Nanobody substitutions against a Flavobacteriaceae STAS domain protein

An isoleucine stands out on a strand of the target, a STAS domain-containing protein from Flavobacteriaceae, near a pair of phenylalanines. Together they offer a hydrophobic patch to the binder, a 124-residue nanobody. All structures and outcomes here are computed predictions, and none comes from an assay.

Target sequence: MALQVKIQNQMLEVLGELTSENTLILKDHLDNFLNEFDNIILNLENVTVLEESSAITMEQMYLEYIQNRKGIQIIGKQNQHIAGVMKQTKTSYILCNDRV

Starting nanobody: QVQLQESGGGLVQTGGSLRLSCKASGRISDITAVAWSRQAPGKQREFVASIDWAFGFPYYSGSVKGRFTVSRDNAKETVYLQMNDLKPEDSAVYYCAANTGFVSLYSDEGYDYWGRGTQVTVSS

In silico complex, binder last:
């Protein structure tokens, strides 16, 4: 299944399922962006399924970007489709409280 | 709505180069990405490359990576496909496509607006 995205105003919106395989593709895109720009908003509100391994990978990406002083805001706290997995993996803390 | 017109196709020898253009018109400010796809006779259409509209990041199929380069000229509203080291297997009608909603960056899924195509023929 191909990863579908919408990119506008330094926001990357993700549509569909985040699996271990396509999360690595998402990482490559974010890496490319953050090599050229200091900030991006990753919007998970349209994610319908999140695998546990994907949540862990996103946490690792988030921590790597913060350590390297890259500005990433991840929104998706209103998305019930991902809330359970992120609570179980203890990764919910990476989600921003407000939408931008 | 968005309108697209390809140009630059033609006949070229194996190992040669060709540059395709895709001119976009209409409501182009809302485009998410532009993709190039190709279709050889009797084959399914296949993704070649794409470029996001906002930042210009390119994406390639495995079969063309390293040989083809996609780029965008914002001032002229044109997307280019530079094709180097061409092989007979690259012979096809090349289409450009665009959409203003969600798109795939690594396939031609999610593209609603399509050009008429331009023929590329690579002779051995």

Numbering runs sequentially along each chain and follows no antibody scheme. At the start, the nanobody's CDR2 loop covers that isoleucine, Ile7, and reaches the helix bearing target His29 and Phe33. CDR3 lies along the target's strand, where binder Val103 forms a backbone hydrogen bond with target Val5. Each round alters the best design so far and is compared with it.

Round 1. Binder Phe55 to Leu, with Leu105 to Met, is predicted to be severely damaging. In CDR2, Phe55 rests against target Ile7, Gln10, Phe33 and Phe37, while Leu105 in CDR3 meets target Val5. The variant cannot be placed reliably. Leucine may fill the aromatic patch less well than a ring, but the two substitutions cannot be judged separately.

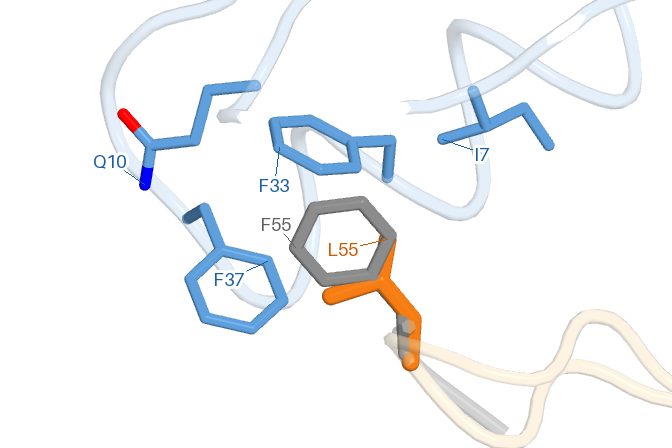
Phe55 to Leu is overlaid on the earlier pose near target Ile7, Phe33 and Phe37, with the old side chain gray, the new one orange and target residues blue. In every panel, a dashed line is a polar contact in that particular model; the text follows the consensus of the predictions, so the two can differ.

Round 2. Binder Tyr59 to Phe and Tyr106 to Phe together come out behind in the prediction. Tyr59 in CDR2 hydrogen-bonds to target His29, and Tyr106 in CDR3 leans on target Ile25. Both keep their rings but lose their hydroxyls, and the binding mode becomes uncertain. Losing the bond to His29 is a plausible, unproven cause.

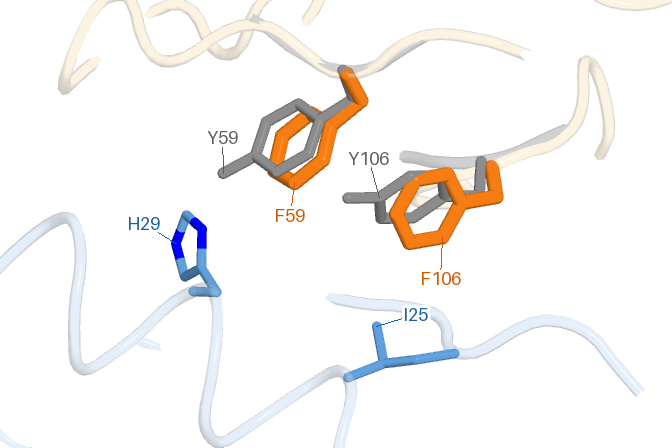
Tyr59 to Phe and Tyr106 to Phe are overlaid on the earlier pose beside target Ile25 and His29.

Round 3. Binder Phe102 to Tyr, with Ser104 to Ala, both in CDR3, is predicted to be neutral. Tyrosine keeps the ring's contacts with target Val5, Lys6, Glu13 and Leu15 and adds hydrogen bonds to Glu13 and Asn46. Position 104 only grazes target Ala2, Leu3 and Gln4 either way. The new bonds may merely replace bonds to water. The starting design stays.

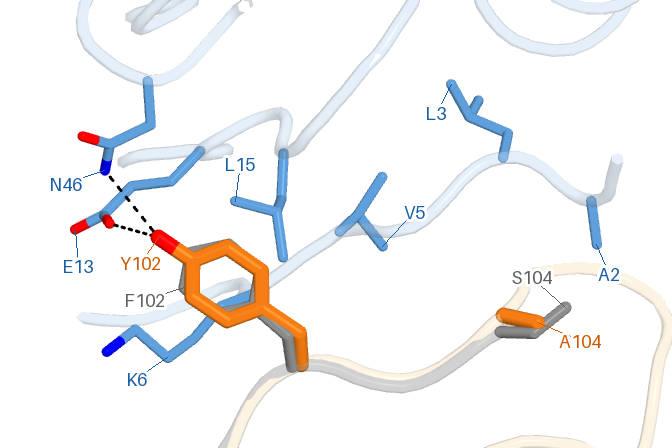
Phe102 to Tyr and Ser104 to Ala are shown with target Leu3, Val5, Lys6, Glu13, Leu15 and Asn46.

Round 4. Binder Asp52 to Ser, with Tyr59 to Gly, scores far below the starting design. Asp52 in CDR2 lies against target Ile7, and glycine removes the whole side chain that reached target His29. No dependable complex emerges. Lost contact and a more flexible backbone could both contribute.

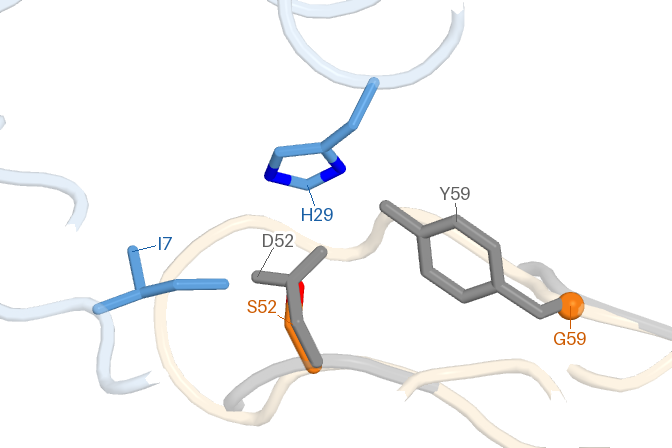
Asp52 to Ser and Tyr59 to Gly are overlaid on the earlier pose near target Ile7 and His29.

Round 5. Binder Thr32 to Ile, in CDR1, is predicted to be deleterious. The threonine only brushes target Val5, Lys6 and Ile7, and the variant has no trustworthy placement. Such light contacts do not explain the loss, though the small polar side chain may suit the nanobody's own loop better.

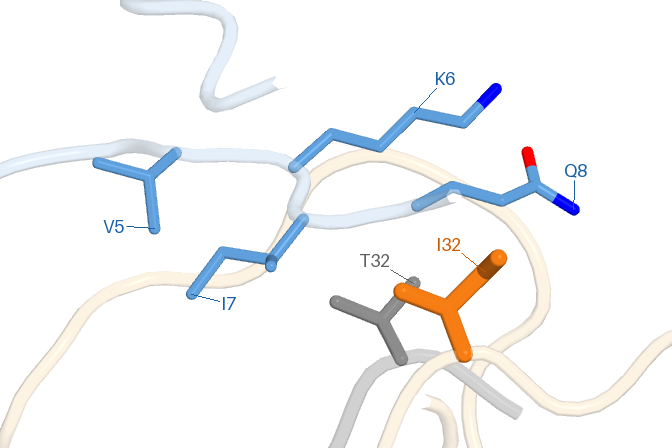
Thr32 to Ile is shown beside target Val5, Lys6, Ile7 and Gln8.

Round 6. Binder Ala54 to Glu, in CDR2, is predicted to be advantageous. Alanine makes no lasting contact, whereas glutamate lies along target Ile7 and Gln8 and hydrogen-bonds to the backbone of Asn9 and Gln10. Its length and carboxylate appear to suit this loop, since exposed backbone NH groups are good partners for an acid. The Glu54 variant becomes the best design so far.

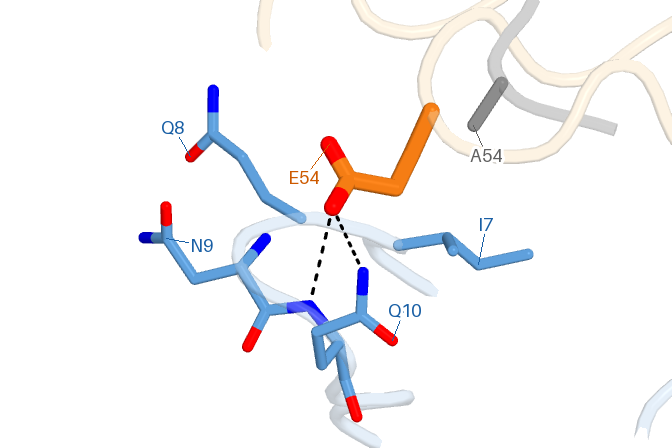
Ala54 to Glu is shown with target Ile7, Gln8, Asn9 and Gln10.

Round 7. Binder Thr32 to Ile, with Asp52 to Pro, comes out far behind in the prediction. In the Glu54 design, Thr32 sits against target Lys6 and Asp52 against target Ile7. The variant's position on the target is unresolved. Ile32 has already fared poorly alone, but proline's share is unknown.

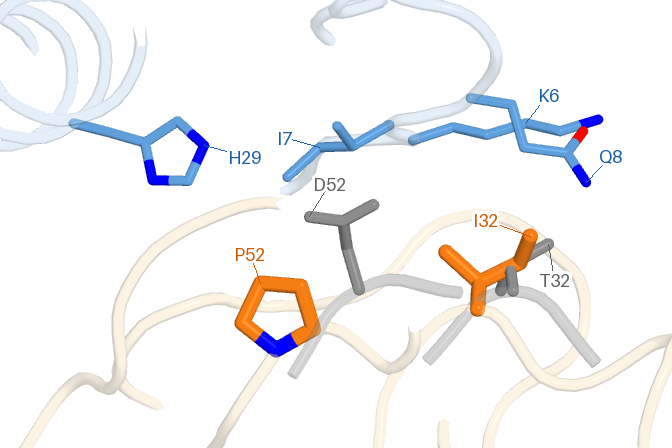
Thr32 to Ile and Asp52 to Pro are shown near target Lys6, Ile7, Gln8 and His29.

Round 8. Binder Glu54 to Gly, with Glu109 to Asp, scores below the best design so far. Glycine gives up the contacts with target Ile7 through Gln10, and the shorter acid in CDR3 loses a faint touch on target Ala2. Binder Tyr59 also loses its bond to target His29. This agrees with the value of Glu54 in round 6, although Asp109 may contribute.

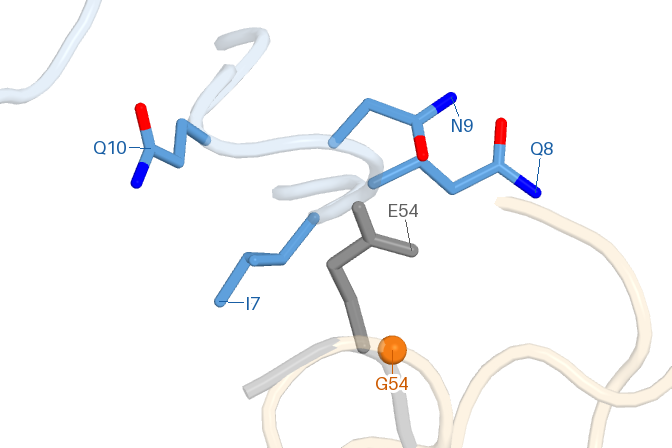
Glu54 to Gly is shown beside target Ile7, Gln8, Asn9 and Gln10.

Round 9. Binder Thr32 to Ile, with Phe55 to Tyr, is predicted to be damaging. Ile32 still meets target Lys6. Tyr55 stays in the hydrophobic patch and hydrogen-bonds to the backbone of target Gln10, but drops the contact Phe55 makes with target Ile40 in the Glu54 design. Binder Glu54 also slips off target Ile7, and binder Phe57 off target His29, suggesting a shift in CDR2.

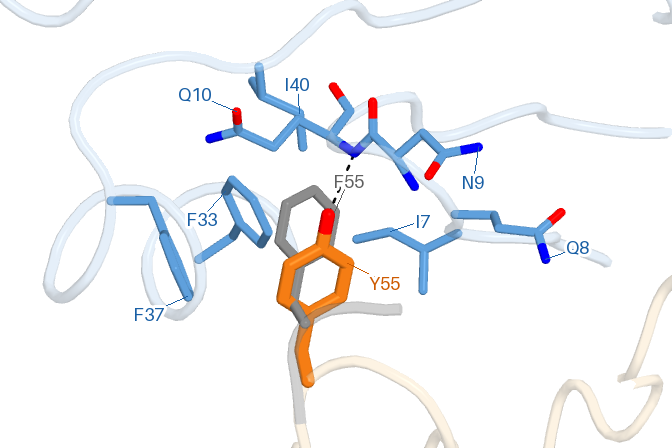
Phe55 to Tyr is shown among target Ile7, Gln10, Phe33, Phe37 and Ile40.

Round 10. Binder Phe55 to Tyr alone also scores below the Glu54 design. The bond to the target's Gln10 backbone returns, as do the losses at target Ile40, Ile7 and His29, so these do not require Ile32. Binder Phe102 gains target Gln4, while binder Leu105 leaves target Leu3. With the loop as it stands, accommodating the hydroxyl seems to cost more than its bond repays.

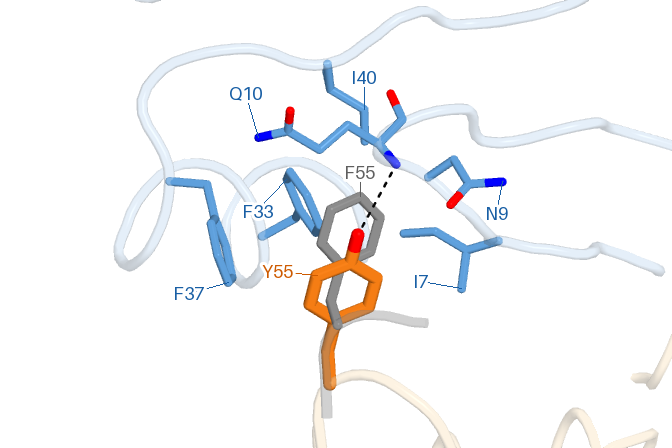
Phe55 to Tyr is shown with target Ile7, Asn9, Gln10, Phe33, Phe37 and Ile40.

Round 11. Binder Thr32 to Ile, now alone in the Glu54 design, is predicted to be strongly deleterious. Threonine contacts target Lys6, and with isoleucine no reliable arrangement is found. As in round 5, more hydrophobic bulk here is unhelpful, for reasons the contacts leave open.

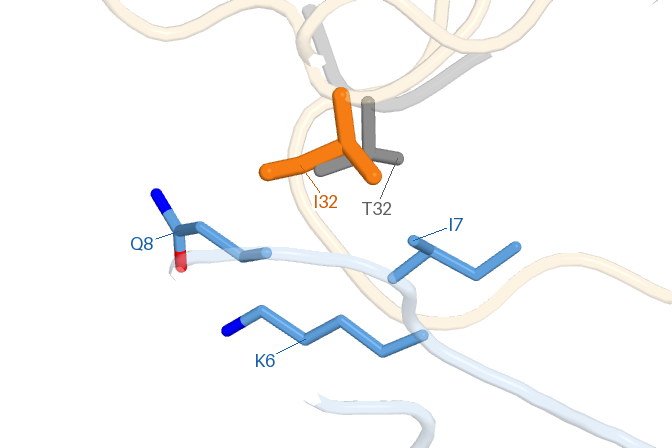
Thr32 to Ile is shown next to target Lys6, Ile7 and Gln8.

Round 12. Binder Tyr59 to Leu, with Phe102 to Arg, comes out far behind in the prediction. Leucine cannot reproduce the hydrogen bond to target His29. Arginine could in principle pair with target Glu13, but it replaces a ring lying over target Val5 and Leu15. The complex is too uncertain to interpret, and either substitution could be responsible.

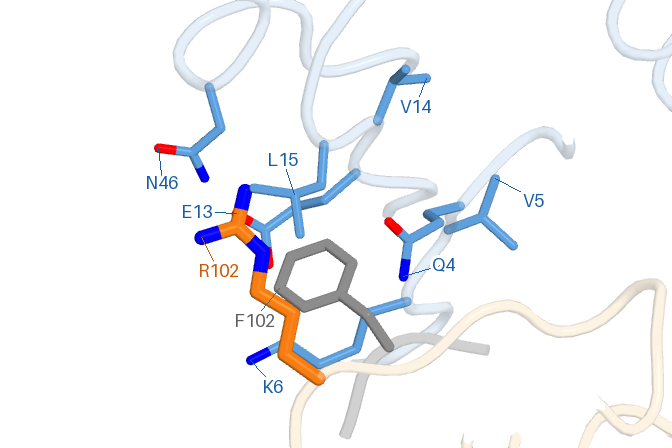
Phe102 to Arg is overlaid on the earlier pose near target Val5, Lys6, Glu13 and Leu15.

Round 13. Binder Asp52 to Pro alone scores below the best design so far. Proline still touches target Ile7, and binder Thr32 gains target Gln8, but binder Glu54 no longer rests against Ile7 or Gln8. Proline restricts the backbone, and with Phe55 present it may hold Glu54 in a less useful position.

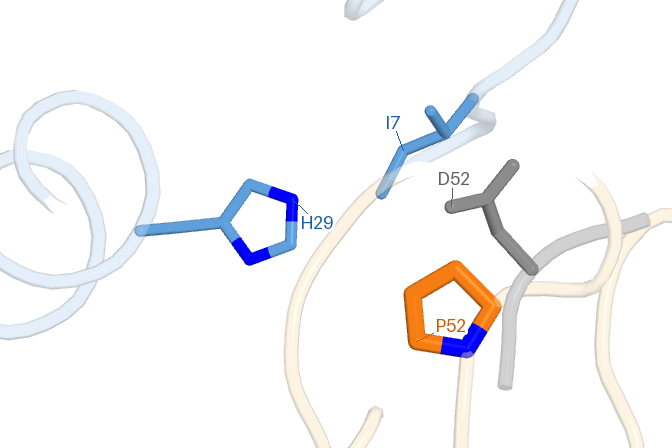
Asp52 to Pro is shown with target Ile7 and His29.

Round 14. Binder Gly101 to Leu, in CDR3, is predicted to be highly damaging. Glycine just skims target Val5 and Lys6, and the leucine variant has no credible placement. A side chain here may crowd the strand pairing at nearby binder Val103, or the loop may need glycine's backbone freedom.

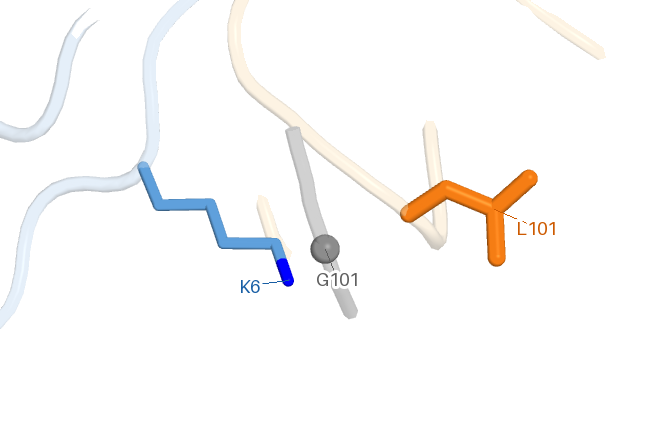
Gly101 to Leu is shown beside target Lys6.

Round 15. Binder Asp52 to Glu, with Glu54 to Ile, scores far below the Glu54 design. The first lengthens an acid beside target Ile7, and the second removes the carboxylate that bonds to the backbone of target Asn9 and Gln10. The pose is left undetermined. Losing those bonds is a likely contributor, though neither substitution is tested alone.

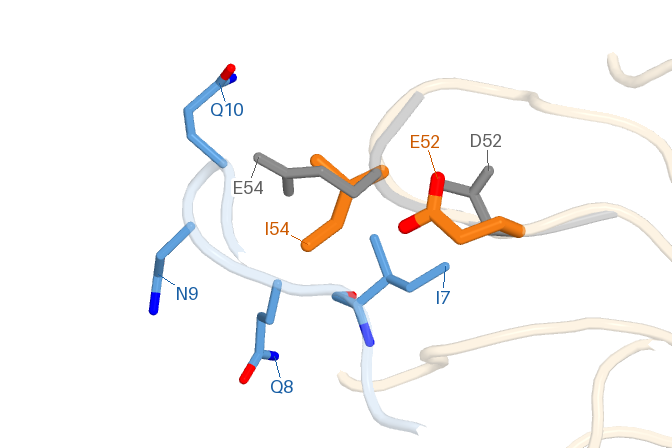
Glu54 to Ile and Asp52 to Glu are overlaid on the earlier pose near target Ile7, Gln8, Asn9 and Gln10.

Round 16. Binder Asp52 to Pro, with Phe55 to Tyr, is predicted to be strongly beneficial. Pro52 makes no persistent target contact. Tyr55 keeps target Ile7, Phe33 and Phe37, and trades Gln10 and Ile40 for Asn32 on the helix. Binder Asp30 gains a hydrogen bond to target Gln8, binder Tyr59 gains one to Asn32, and binder Glu54 reaches Phe33. Against this, binder Phe57 leaves target His29 and Phe33, and binder Leu105 loses a backbone bond to target Leu3. Each substitution fared worse alone, so the gain belongs to the pair: proline may reshape CDR2 so that tyrosine fits. Both are carried forward with Glu54.

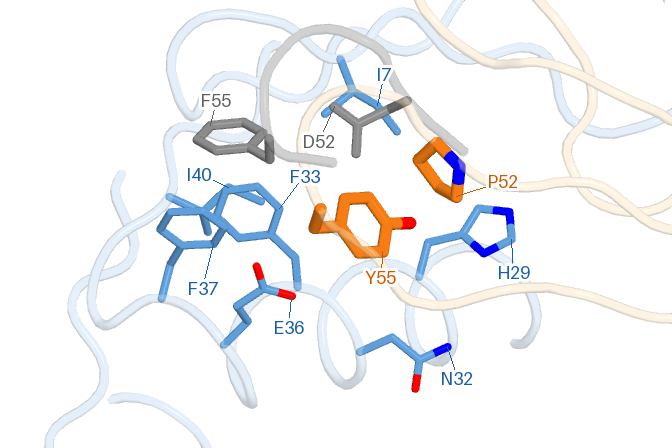
Phe55 to Tyr and Asp52 to Pro are shown with target Ile7, His29, Asn32, Phe33 and Phe37.

Round 17. Binder Asp30 to Arg, with Phe102 to Trp, comes out far behind in the prediction. Arginine reverses the charge of the CDR1 residue bonded to target Gln8, and tryptophan enlarges the ring lying against target Gln4, Val5, Lys6, Glu13 and Leu15. No convincing complex results. A disrupted bond, crowding or both could be at work.

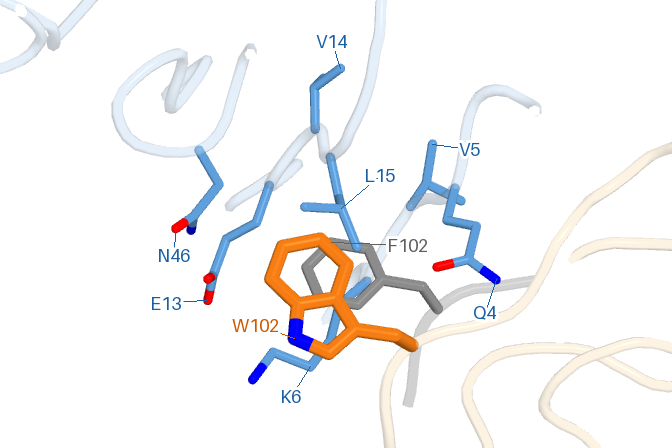
Phe102 to Trp is shown among target Gln4, Val5, Lys6, Glu13 and Leu15.

The best design overall is that of round 16, carrying Pro52, Glu54 and Tyr55. It is predicted to be far better than the start, and its interface is modelled with confidence.

Final nanobody: QVQLQESGGGLVQTGGSLRLSCKASGRISDITAVAWSRQAPGKQREFVASIPWEYGFPYYSGSVKGRFTVSRDNAKETVYLQMNDLKPEDSAVYYCAANTGFVSLYSDEGYDYWGRGTQVTVSS

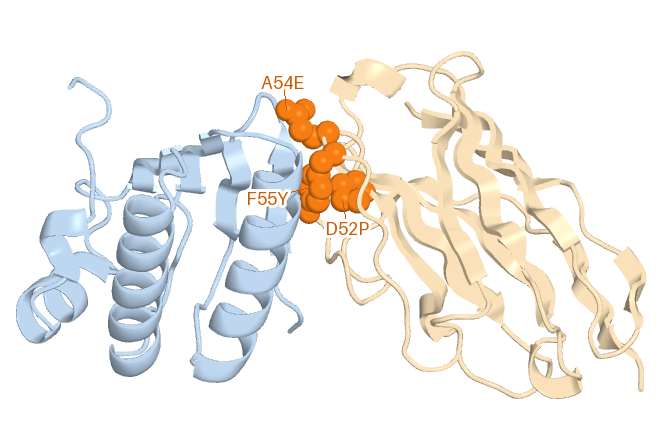
The final complex shows the target in pale blue, the binder in pale orange and the side chains that differ from the start as orange spheres.

For this target, the predictions favor an aromatic ring at binder position 55 against target Ile7, Phe33 and Phe37, ideally tyrosine paired with Pro52. They favor glutamate at binder position 54 for the backbone of the target's Asn9 and Gln10 loop. Along the target's strands, the preferred design keeps the backbone bond from binder Val103 to Val5 and a phenylalanine at 102, where tyrosine appears tolerated. On the helix, binder Tyr59 bonds to His29 and Asn32, and binder Tyr106 to Asp28, while binder Asp30 holds target Gln8. Those three polar residues look worth keeping, though they were changed only in combinations.

The predictions disfavor isoleucine at binder position 32, leucine in place of Gly101, and either Pro52 or Tyr55 without the other. An added hydrogen bond does not guarantee a predicted gain, and neighboring substitutions that lose separately can still deserve a test together.